Q: What surface does this nanobody cover on its target, a polymerase beta nucleotidyltransferase domain-containing protein from the unclassified Parcubacteria group?

Target: MAKKISKKVRNIVKEYVSELKNDIDIDRVIVFGSQVNGKASSASDIDVAIVSDFFDSNKYNYSYLFQKLWKVKNSNIDPVGYSPRDYRAKTPSPLLSEIRQNGLELA

Starting nanobody: DVQLVESGGGVVQPGGSLRLSCVASGYTGSIIEWGWYRQAPGKEREKVAHILLNGDTYYADSAKGRFTISRDESKNTVYLQMNSLRPEDTAAYYCRAFYLEPPKYYWGQGTLVTVSS

Predicted starting complex, target first:
Amino acid sequence: MAKKISKKVRNIVKEYVSELKNDIDIDRVIVFGSQVNGKASSASDIDVAIVSDFFDSNKYNYSYLFQKLWKVKNSNIDPVGYSPRDYRAKTPSPLLSEIRQNGLELA
Amino acid sequence: DVQLVESGGGVVQPGGSLRLSCVASGYTGSIIEWGWYRQAPGKEREKVAHILLNGDTYYADSAKGRFTISRDESKNTVYLQMNSLRPEDTAAYYCRAFYLEPPKYYWGQGTLVTVSS
């Protein structure tokens, strides 16, 4: 059973990631939630996990995910951030477990 | 567990004002982002305003100049001051918070705002 997202969703996420990459190095981009599990509607938000060393040192760095949303018009993205260390946690939170088990990583 | 409870909605005439409040309880970590969202009947939910951990604020074009998001950290409360209300502002308004530890979004159940003459 292959995980899939629509071309529209993929393009929206790519635009957002492009805005982030202007200022931070991104290790991984994972789409998860309703867009991946086939339950998405036209009203569904797009859940995206961003893995980057940028989130290692300062909780204020997480605000960057939300600041960049406002530069991408008409985006419905709900971002979460993880450092690579937190992404690999041996005892993941329920959300992180869903992302790692069921998420679709974009190239 | 975290709960968000909105209040302050109601019925108001065009040109009027309302102040929404959202109180968070059960919080033990850092809130990175507070947000106000709204959903009119038959429409997609849309973001209205954010206030970030550093205090920066952001607004949808439909809200700029009329709405002000603010917070009171001592009360774990975020506000939305809505001035010069228009019929197209009629919607259910939802508070949202993004917590870091662990990273998770929490939503309130919404408060109804009706703007009609």
């Amino acid at each position: 059973m292959a995980k899939k997202i629509s071309k529209k969703v993929r393009n929206i996420v790519k635009e957002y990631v492009s805005e982030l990459k202007n200022d931070i190095d991104i290790d991984r981009v994972i789409v998860f939630g309703s867009q991946v599990n086939g339950k998405a509607s036209s009203a569904s938000d797009i859940d995206v996990a961003i893995v980057s060393d940028f989130f290692d040192s300062n909780k204020y760095n997480y605000s960057y995910l939300f600041q960049k949303l406002w530069k991408v018009k008409n985006s419905n993205i709900d971002p979460v951030g993880y450092s690579p260390r937190d992404y690999r946690a041996k005892t993941p939170s329920p959300l992180l477990s869903e992302i790692r088990q069921n998420g679709l990583e974009l190239a | 567990d975290v709960q968000l409870v909105e209040s302050g909605g109601g019925v108001v005439q065009p040109g009027g004002s309302l102040r929404l409040s959202c109180v968070a309880s059960g919080y033990t970590g850092s809130i990175i982002e507070w947000g106000w969202y709204r959903q009119a009947p038959g429409k997609e939910r849309e973001k209205v305003a954010h206030i970030l951990l550093n205090g920066d604020t952001y607004y949808a074009d439909s809200a700029k100049g009329r709405f002000t998001i603010s917070r009171d950290e001592s009360k774990n409360t975020v506000y939305l001051q809505m001035n010069s209300l228009r019929p197209e502002d009629t919607a259910a308004y939802y508070c949202r918070a993004f917590y870091l530890e662990p990273p998770k979004y929490y939503w309130g159940q919404g408060t109804l705002v009706t703007v009609s003459s």

A: It covers a helical face bearing the target's Tyr62, Phe66 and Trp70, and the neighbouring strand from Asp78 to Tyr82. Numbering is sequential along each chain, not an antibody scheme. All structures and binding effects here are computed, not measured. Each variant is compared with the parent, the best design so far.

Q: Is p.Tyr105Ser, in CDR3, predicted to make the binder engage the target more strongly?

A: No, far less strongly in the model. Tyrosine lies against the target's Phe66, Asp78 and Pro79, hydrogen-bonding to the Pro79 backbone. Serine bonds to the target's Asp45 and Asp78 instead, and contacts shift elsewhere. These bonds apparently cannot replace the ring's packing.

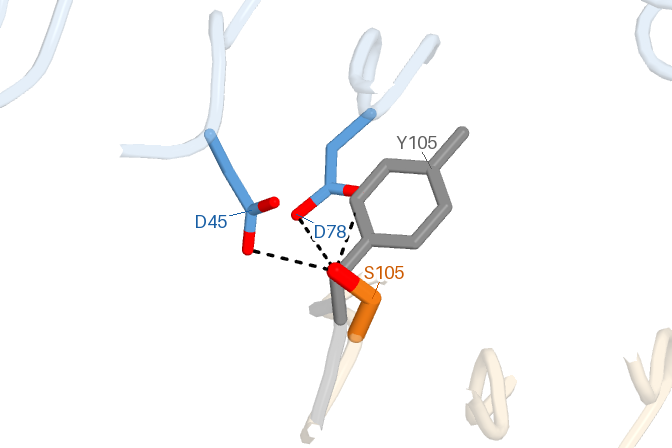
The p.Tyr105Ser site (old side chain gray, new orange) with target Asp45 and Asp78 (blue), the old binder laid onto the new pose. Dashes in these pictures mark polar contacts in a single prediction; only those that persist from model to model count as bonds in the text.

Q: Weaker or stronger in prediction: the binder with p.Tyr58Phe, in CDR2?

A: Neither. Both rings rest on the target's Gln67 and Trp70, so the hydroxyl seems dispensable. The parent stays.

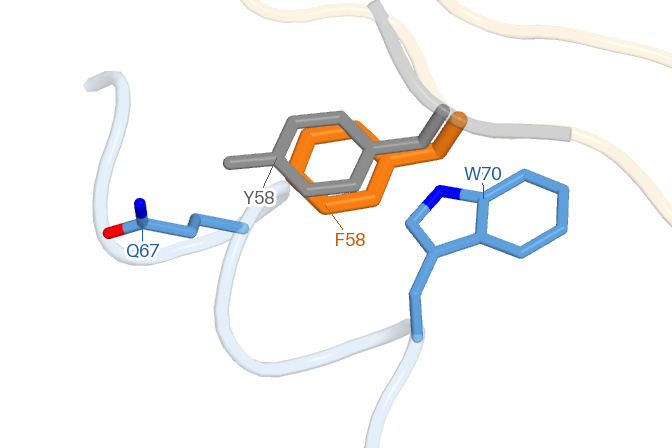
The p.Tyr58Phe site with target Gln67 and Trp70.

Q: Should the CDR2 variant p.Leu53Ile bind less or more avidly?

A: More avidly, by prediction, and it becomes the parent. Both side chains touch the target's Lys59 and Tyr60, so the contacts offer no explanation. Isoleucine's earlier branch may fit better.

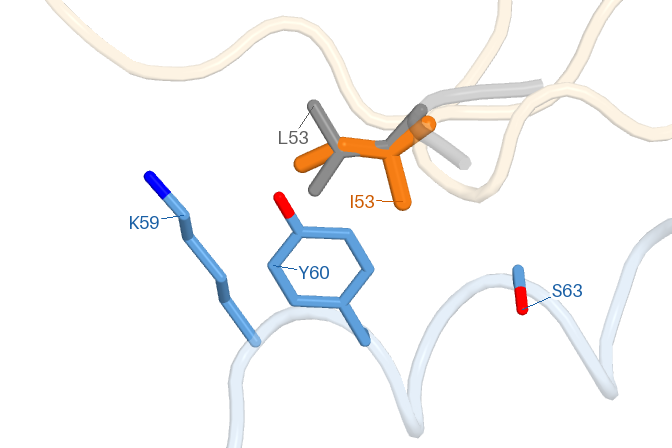
The p.Leu53Ile site with target Lys59, Tyr60 and Ser63.

Q: Would p.Ile53Asn be worth keeping?

A: No, predicted binding declines. Asparagine still reaches the target's Tyr60 but loses Lys59, and the binder's Asn54 slips off Tyr60. A polar amide probably suits the ring and lysine's hydrocarbon stem less well.

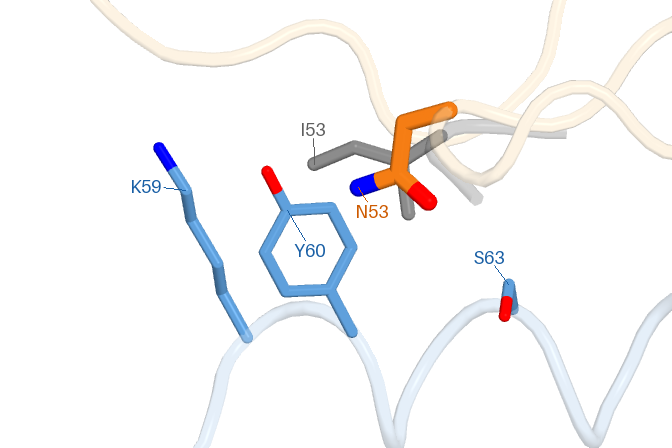
The p.Ile53Asn site with target Lys59, Tyr60 and Ser63.

Q: Will p.Leu52Phe, in CDR2, strengthen the modelled binding?

A: No, it weakens it greatly. Phenylalanine meets the same target residues as leucine, Ser63, Phe66 and Gln67, while the binder's Ser30 loses touch with target Lys59. The ring may be too bulky here.

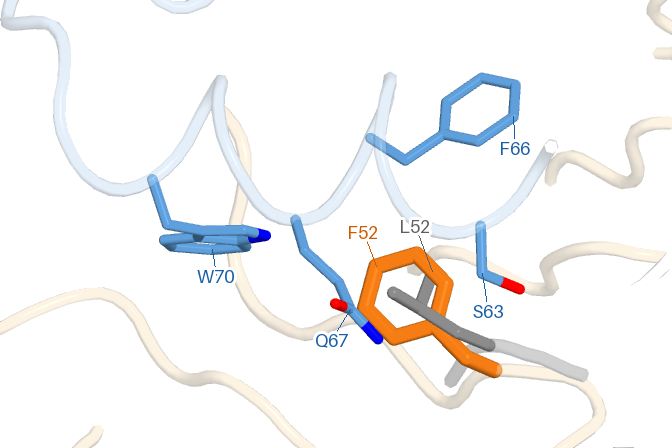
The p.Leu52Phe site with target Ser63, Phe66, Gln67 and Trp70.

Q: Weaker or stronger: p.Tyr59Phe in CDR2 together with p.Pro103Lys in CDR3?

A: Stronger in prediction, and both are carried forward. Either ring at binder position 59 only grazes the target's Trp70. Lysine keeps proline's contact with target Tyr82 and adds hydrogen bonds to Tyr62 and the Gly81 backbone. That suggests a cause, but this variant cannot separate the mutations.

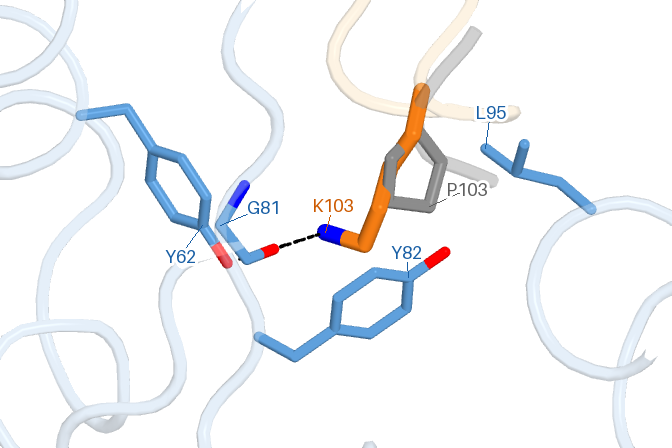
The p.Pro103Lys site with target Tyr62, Gly81, Tyr82 and Leu95.

Q: Is p.Ile32Leu, in CDR1, expected to bind less or more avidly?

A: About equally, so the parent stands. Leucine keeps the hydrophobic contact with target Tyr62 and Phe66 and adds Lys59, while the binder's Tyr58 loses a hydrogen bond to target Gln67.

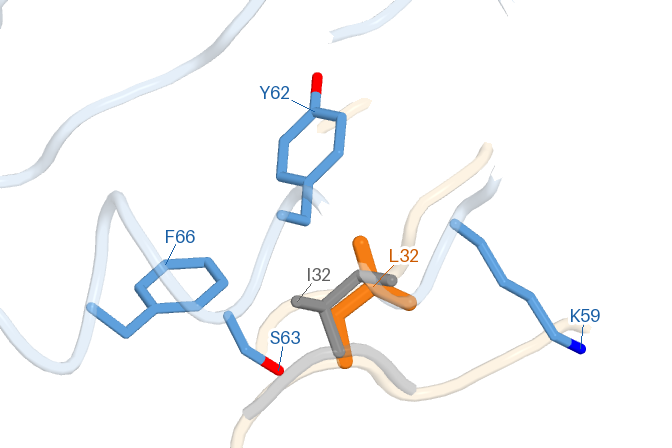
The p.Ile32Leu site with target Lys59, Tyr62, Ser63 and Phe66.

Q: Would p.Phe59Ile be worth adopting?

A: Not especially; predicted binding barely changes. Both residues merely brush the target's Trp70, so little seems to depend on the ring.

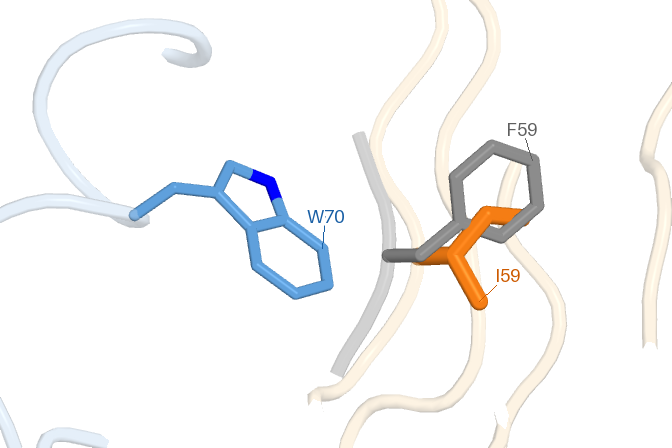
The p.Phe59Ile site with target Trp70.

Q: Will p.Tyr58Leu with p.Phe59Tyr let the binder engage more strongly?

A: No, about as strongly in the model, so neither is kept. Leucine gives up tyrosine's hydrogen bond to target Gln67 but still lies against Gln67 and Trp70. Binder position 59 remains peripheral.

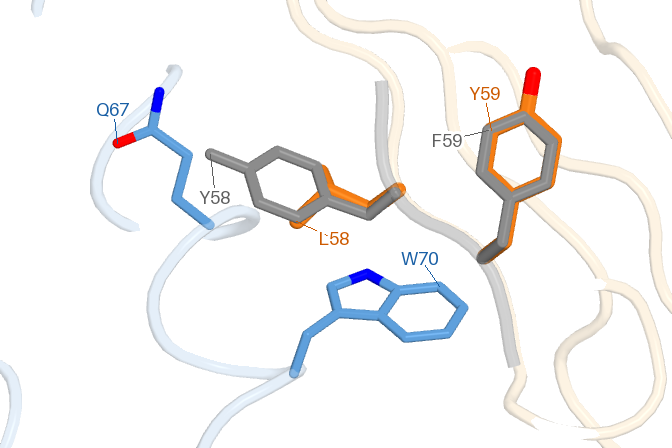
The p.Tyr58Leu and p.Phe59Tyr sites with target Gln67 and Trp70.

Q: Weaker or stronger: p.Arg96Met with p.Leu100Met, both in CDR3?

A: Weaker in prediction, so both are dropped. Uncharged Met96 loses arginine's salt bridge to target Asp78 and finds no steady partner. Met100 keeps leucine's contacts with target Lys59 and Tyr62 and adds Ser57. The lost bridge is a plausible cause, though neither mutation is isolated.

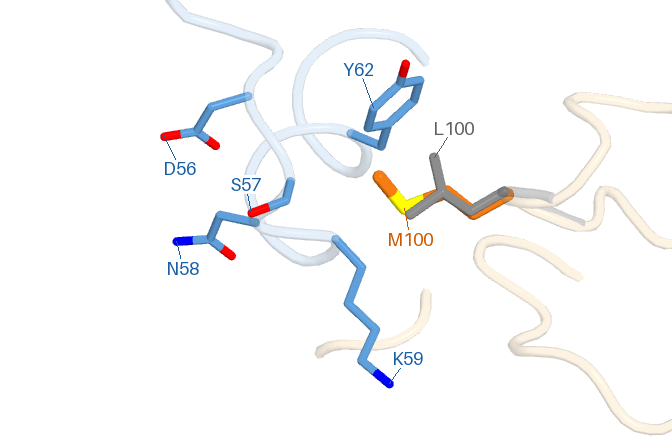
The p.Leu100Met site with target Asp56, Ser57, Asn58, Lys59 and Tyr62.

Q: Does p.Asn54Asp with p.Phe59Leu, both in CDR2, bind less or more avidly?

A: About equally, by prediction, and the parent stays. Before and after, binder position 54 only skims target Tyr60 and Ser63, and position 59 skims Trp70. The new charge probably has little to interact with.

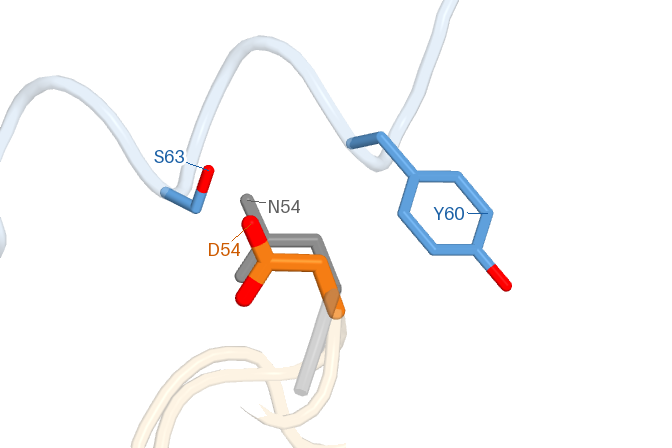
The p.Asn54Asp site with target Tyr60 and Ser63.

Q: Would p.Glu33Leu, in CDR1, be worth keeping?

A: Yes, predicted binding improves, making this the parent. Both residues sit against the target's Phe66. Burying a carboxylate beside a nonpolar ring is costly, so leucine likely makes the same contact more cheaply.

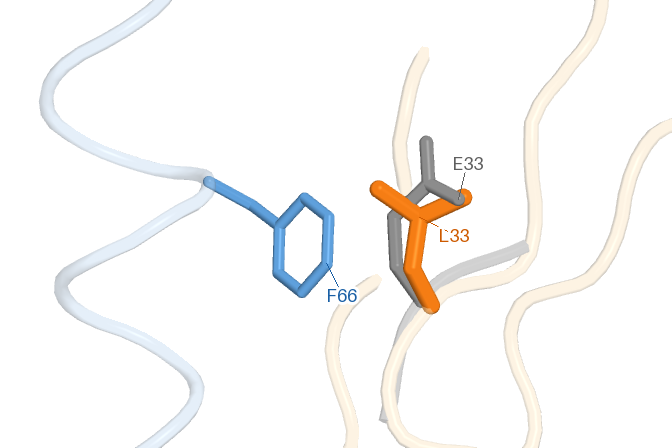
The p.Glu33Leu site with target Phe66.

Q: Will p.Tyr58Leu alone tighten the modelled binding?

A: No, it is about the same, so tyrosine stays. Leucine covers target Gln67 and Trp70 as the ring does. The binder's Asn54 gains hydrogen bonds to target Ser63, without evident benefit.

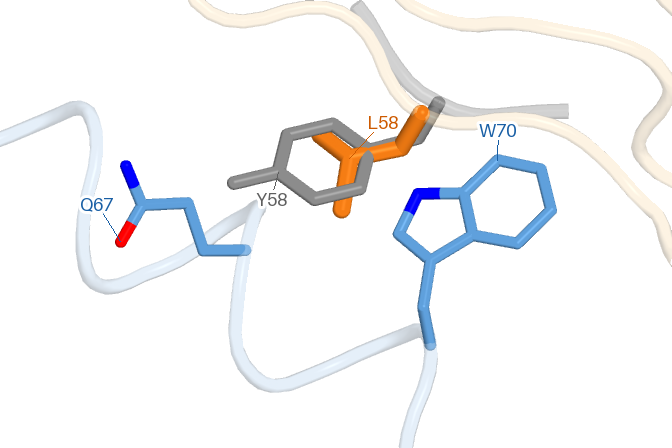
The p.Tyr58Leu site with target Gln67 and Trp70.

Q: Weaker or stronger: p.Arg96Lys?

A: Neither, in prediction, and arginine stays. In this parent it forms salt bridges with the target's Asp45 and Asp78, whereas lysine reaches only Asp78. A positive charge beside Asp78 may be enough.

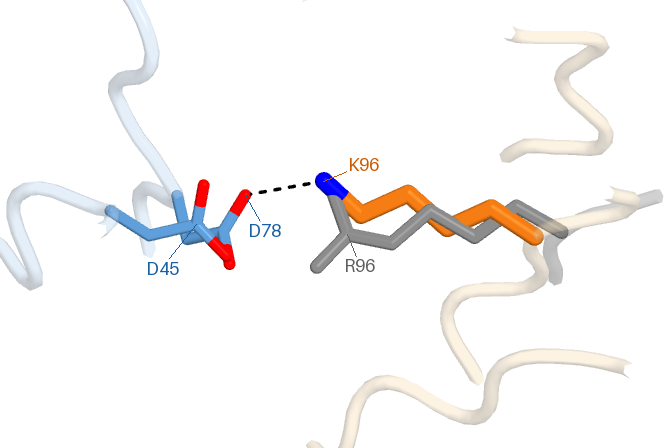
The p.Arg96Lys site with target Asp45 and Asp78.

Q: Should p.Leu52Arg bind less or more avidly?

A: Far less avidly, by prediction. Leucine nestles among target Ser63, Phe66 and Gln67, but the arginine variant cannot be placed reliably, so its contacts are unknown. Like phenylalanine, arginine may be too large, and it brings a charge as well.

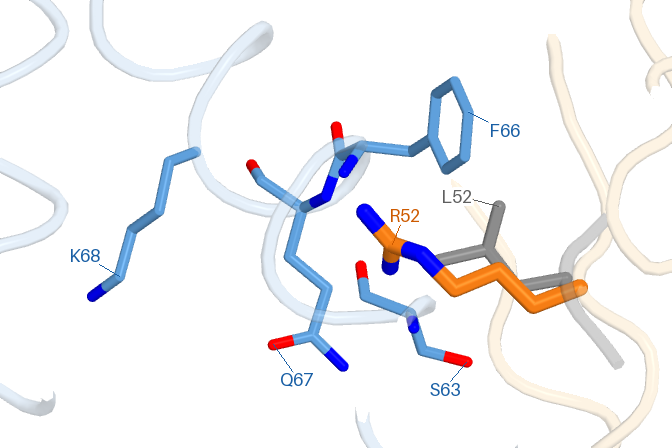
The p.Leu52Arg variant laid onto the parent's pose, with target Ser63, Phe66, Gln67 and Lys68.

Q: Would p.Tyr105Trp be worth adopting?

A: No, computed binding declines. Tryptophan keeps the contacts with target Phe66 and Asp78 and the Pro79 backbone bond, and even adds packing against Pro79. The contacts don't explain the loss; with serine also worse, tyrosine's size may simply fit best.

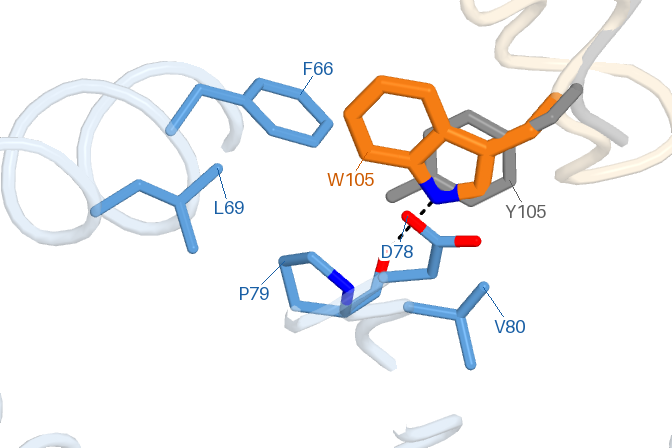
The p.Tyr105Trp site with target Phe66, Leu69, Asp78, Pro79 and Val80.

Q: Will the reversion p.Phe59Tyr make the binder engage more strongly?

A: No, about as strongly in the model, and phenylalanine stays. Either ring hardly reaches target Trp70. This points to p.Pro103Lys as the source of their earlier joint gain.

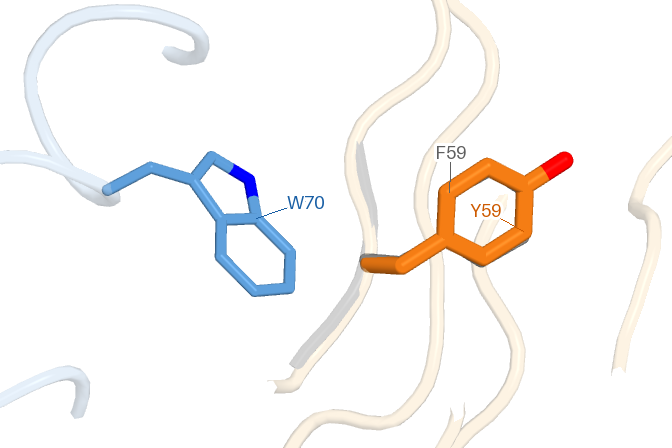
The p.Phe59Tyr site with target Trp70.

Q: Weaker or stronger: p.Asn54Gly with p.Leu100Phe?

A: Neither, in prediction, so neither is kept. Glycine, like asparagine, makes scant contact with target Tyr60 and Ser63. Phe100 adds target Lys59 to leucine's Tyr62 contact, but the binder's Lys103 loses its hydrogen bonds to target Tyr62 and Gly81. These changes may cancel.

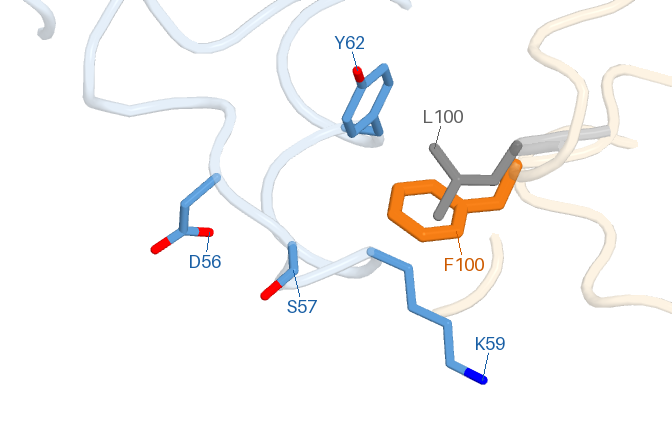
The p.Leu100Phe site with target Asp56, Ser57, Lys59 and Tyr62.

Q: Which design is best overall?

A: The one carrying p.Glu33Leu, p.Leu53Ile, p.Tyr59Phe and p.Pro103Lys. It is predicted to bind far better than the starting nanobody, with a confidently modelled interface.

Final nanobody: DVQLVESGGGVVQPGGSLRLSCVASGYTGSIILWGWYRQAPGKEREKVAHILINGDTYFADSAKGRFTISRDESKNTVYLQMNSLRPEDTAAYYCRAFYLEPKKYYWGQGTLVTVSS

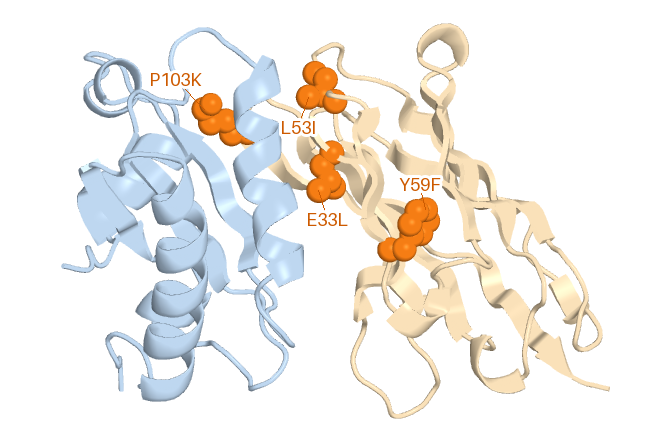
The final complex, target pale blue and binder pale orange, with side chains that differ from the start as orange spheres.

Q: What does this target want from a binder?

A: The predictions favor close-fitting nonpolar cover for the target's Phe66, supplied by the binder's Ile32, Leu33, Leu52, Phe98 and Tyr105. They also favor isoleucine at binder position 53, against target Lys59 and Tyr60. The binder's Lys47, His50 and Tyr58 meet target Trp70, with phenylalanine or leucine serving equally at 58.

Along the target's strand, the favored partners are arginine or lysine at binder position 96 for Asp78, Tyr105 for the Pro79 backbone, and probably Lys103 for the Gly81 backbone and nearby Tyr62. Binder positions 54 and 59 appear tolerant.

The predictions argue against bulkier residues at binder position 52, serine or tryptophan at 105, asparagine at 53, glutamate at 33 and, less certainly, losing the charge at 96. Extra contacts alone do not promise better predicted binding.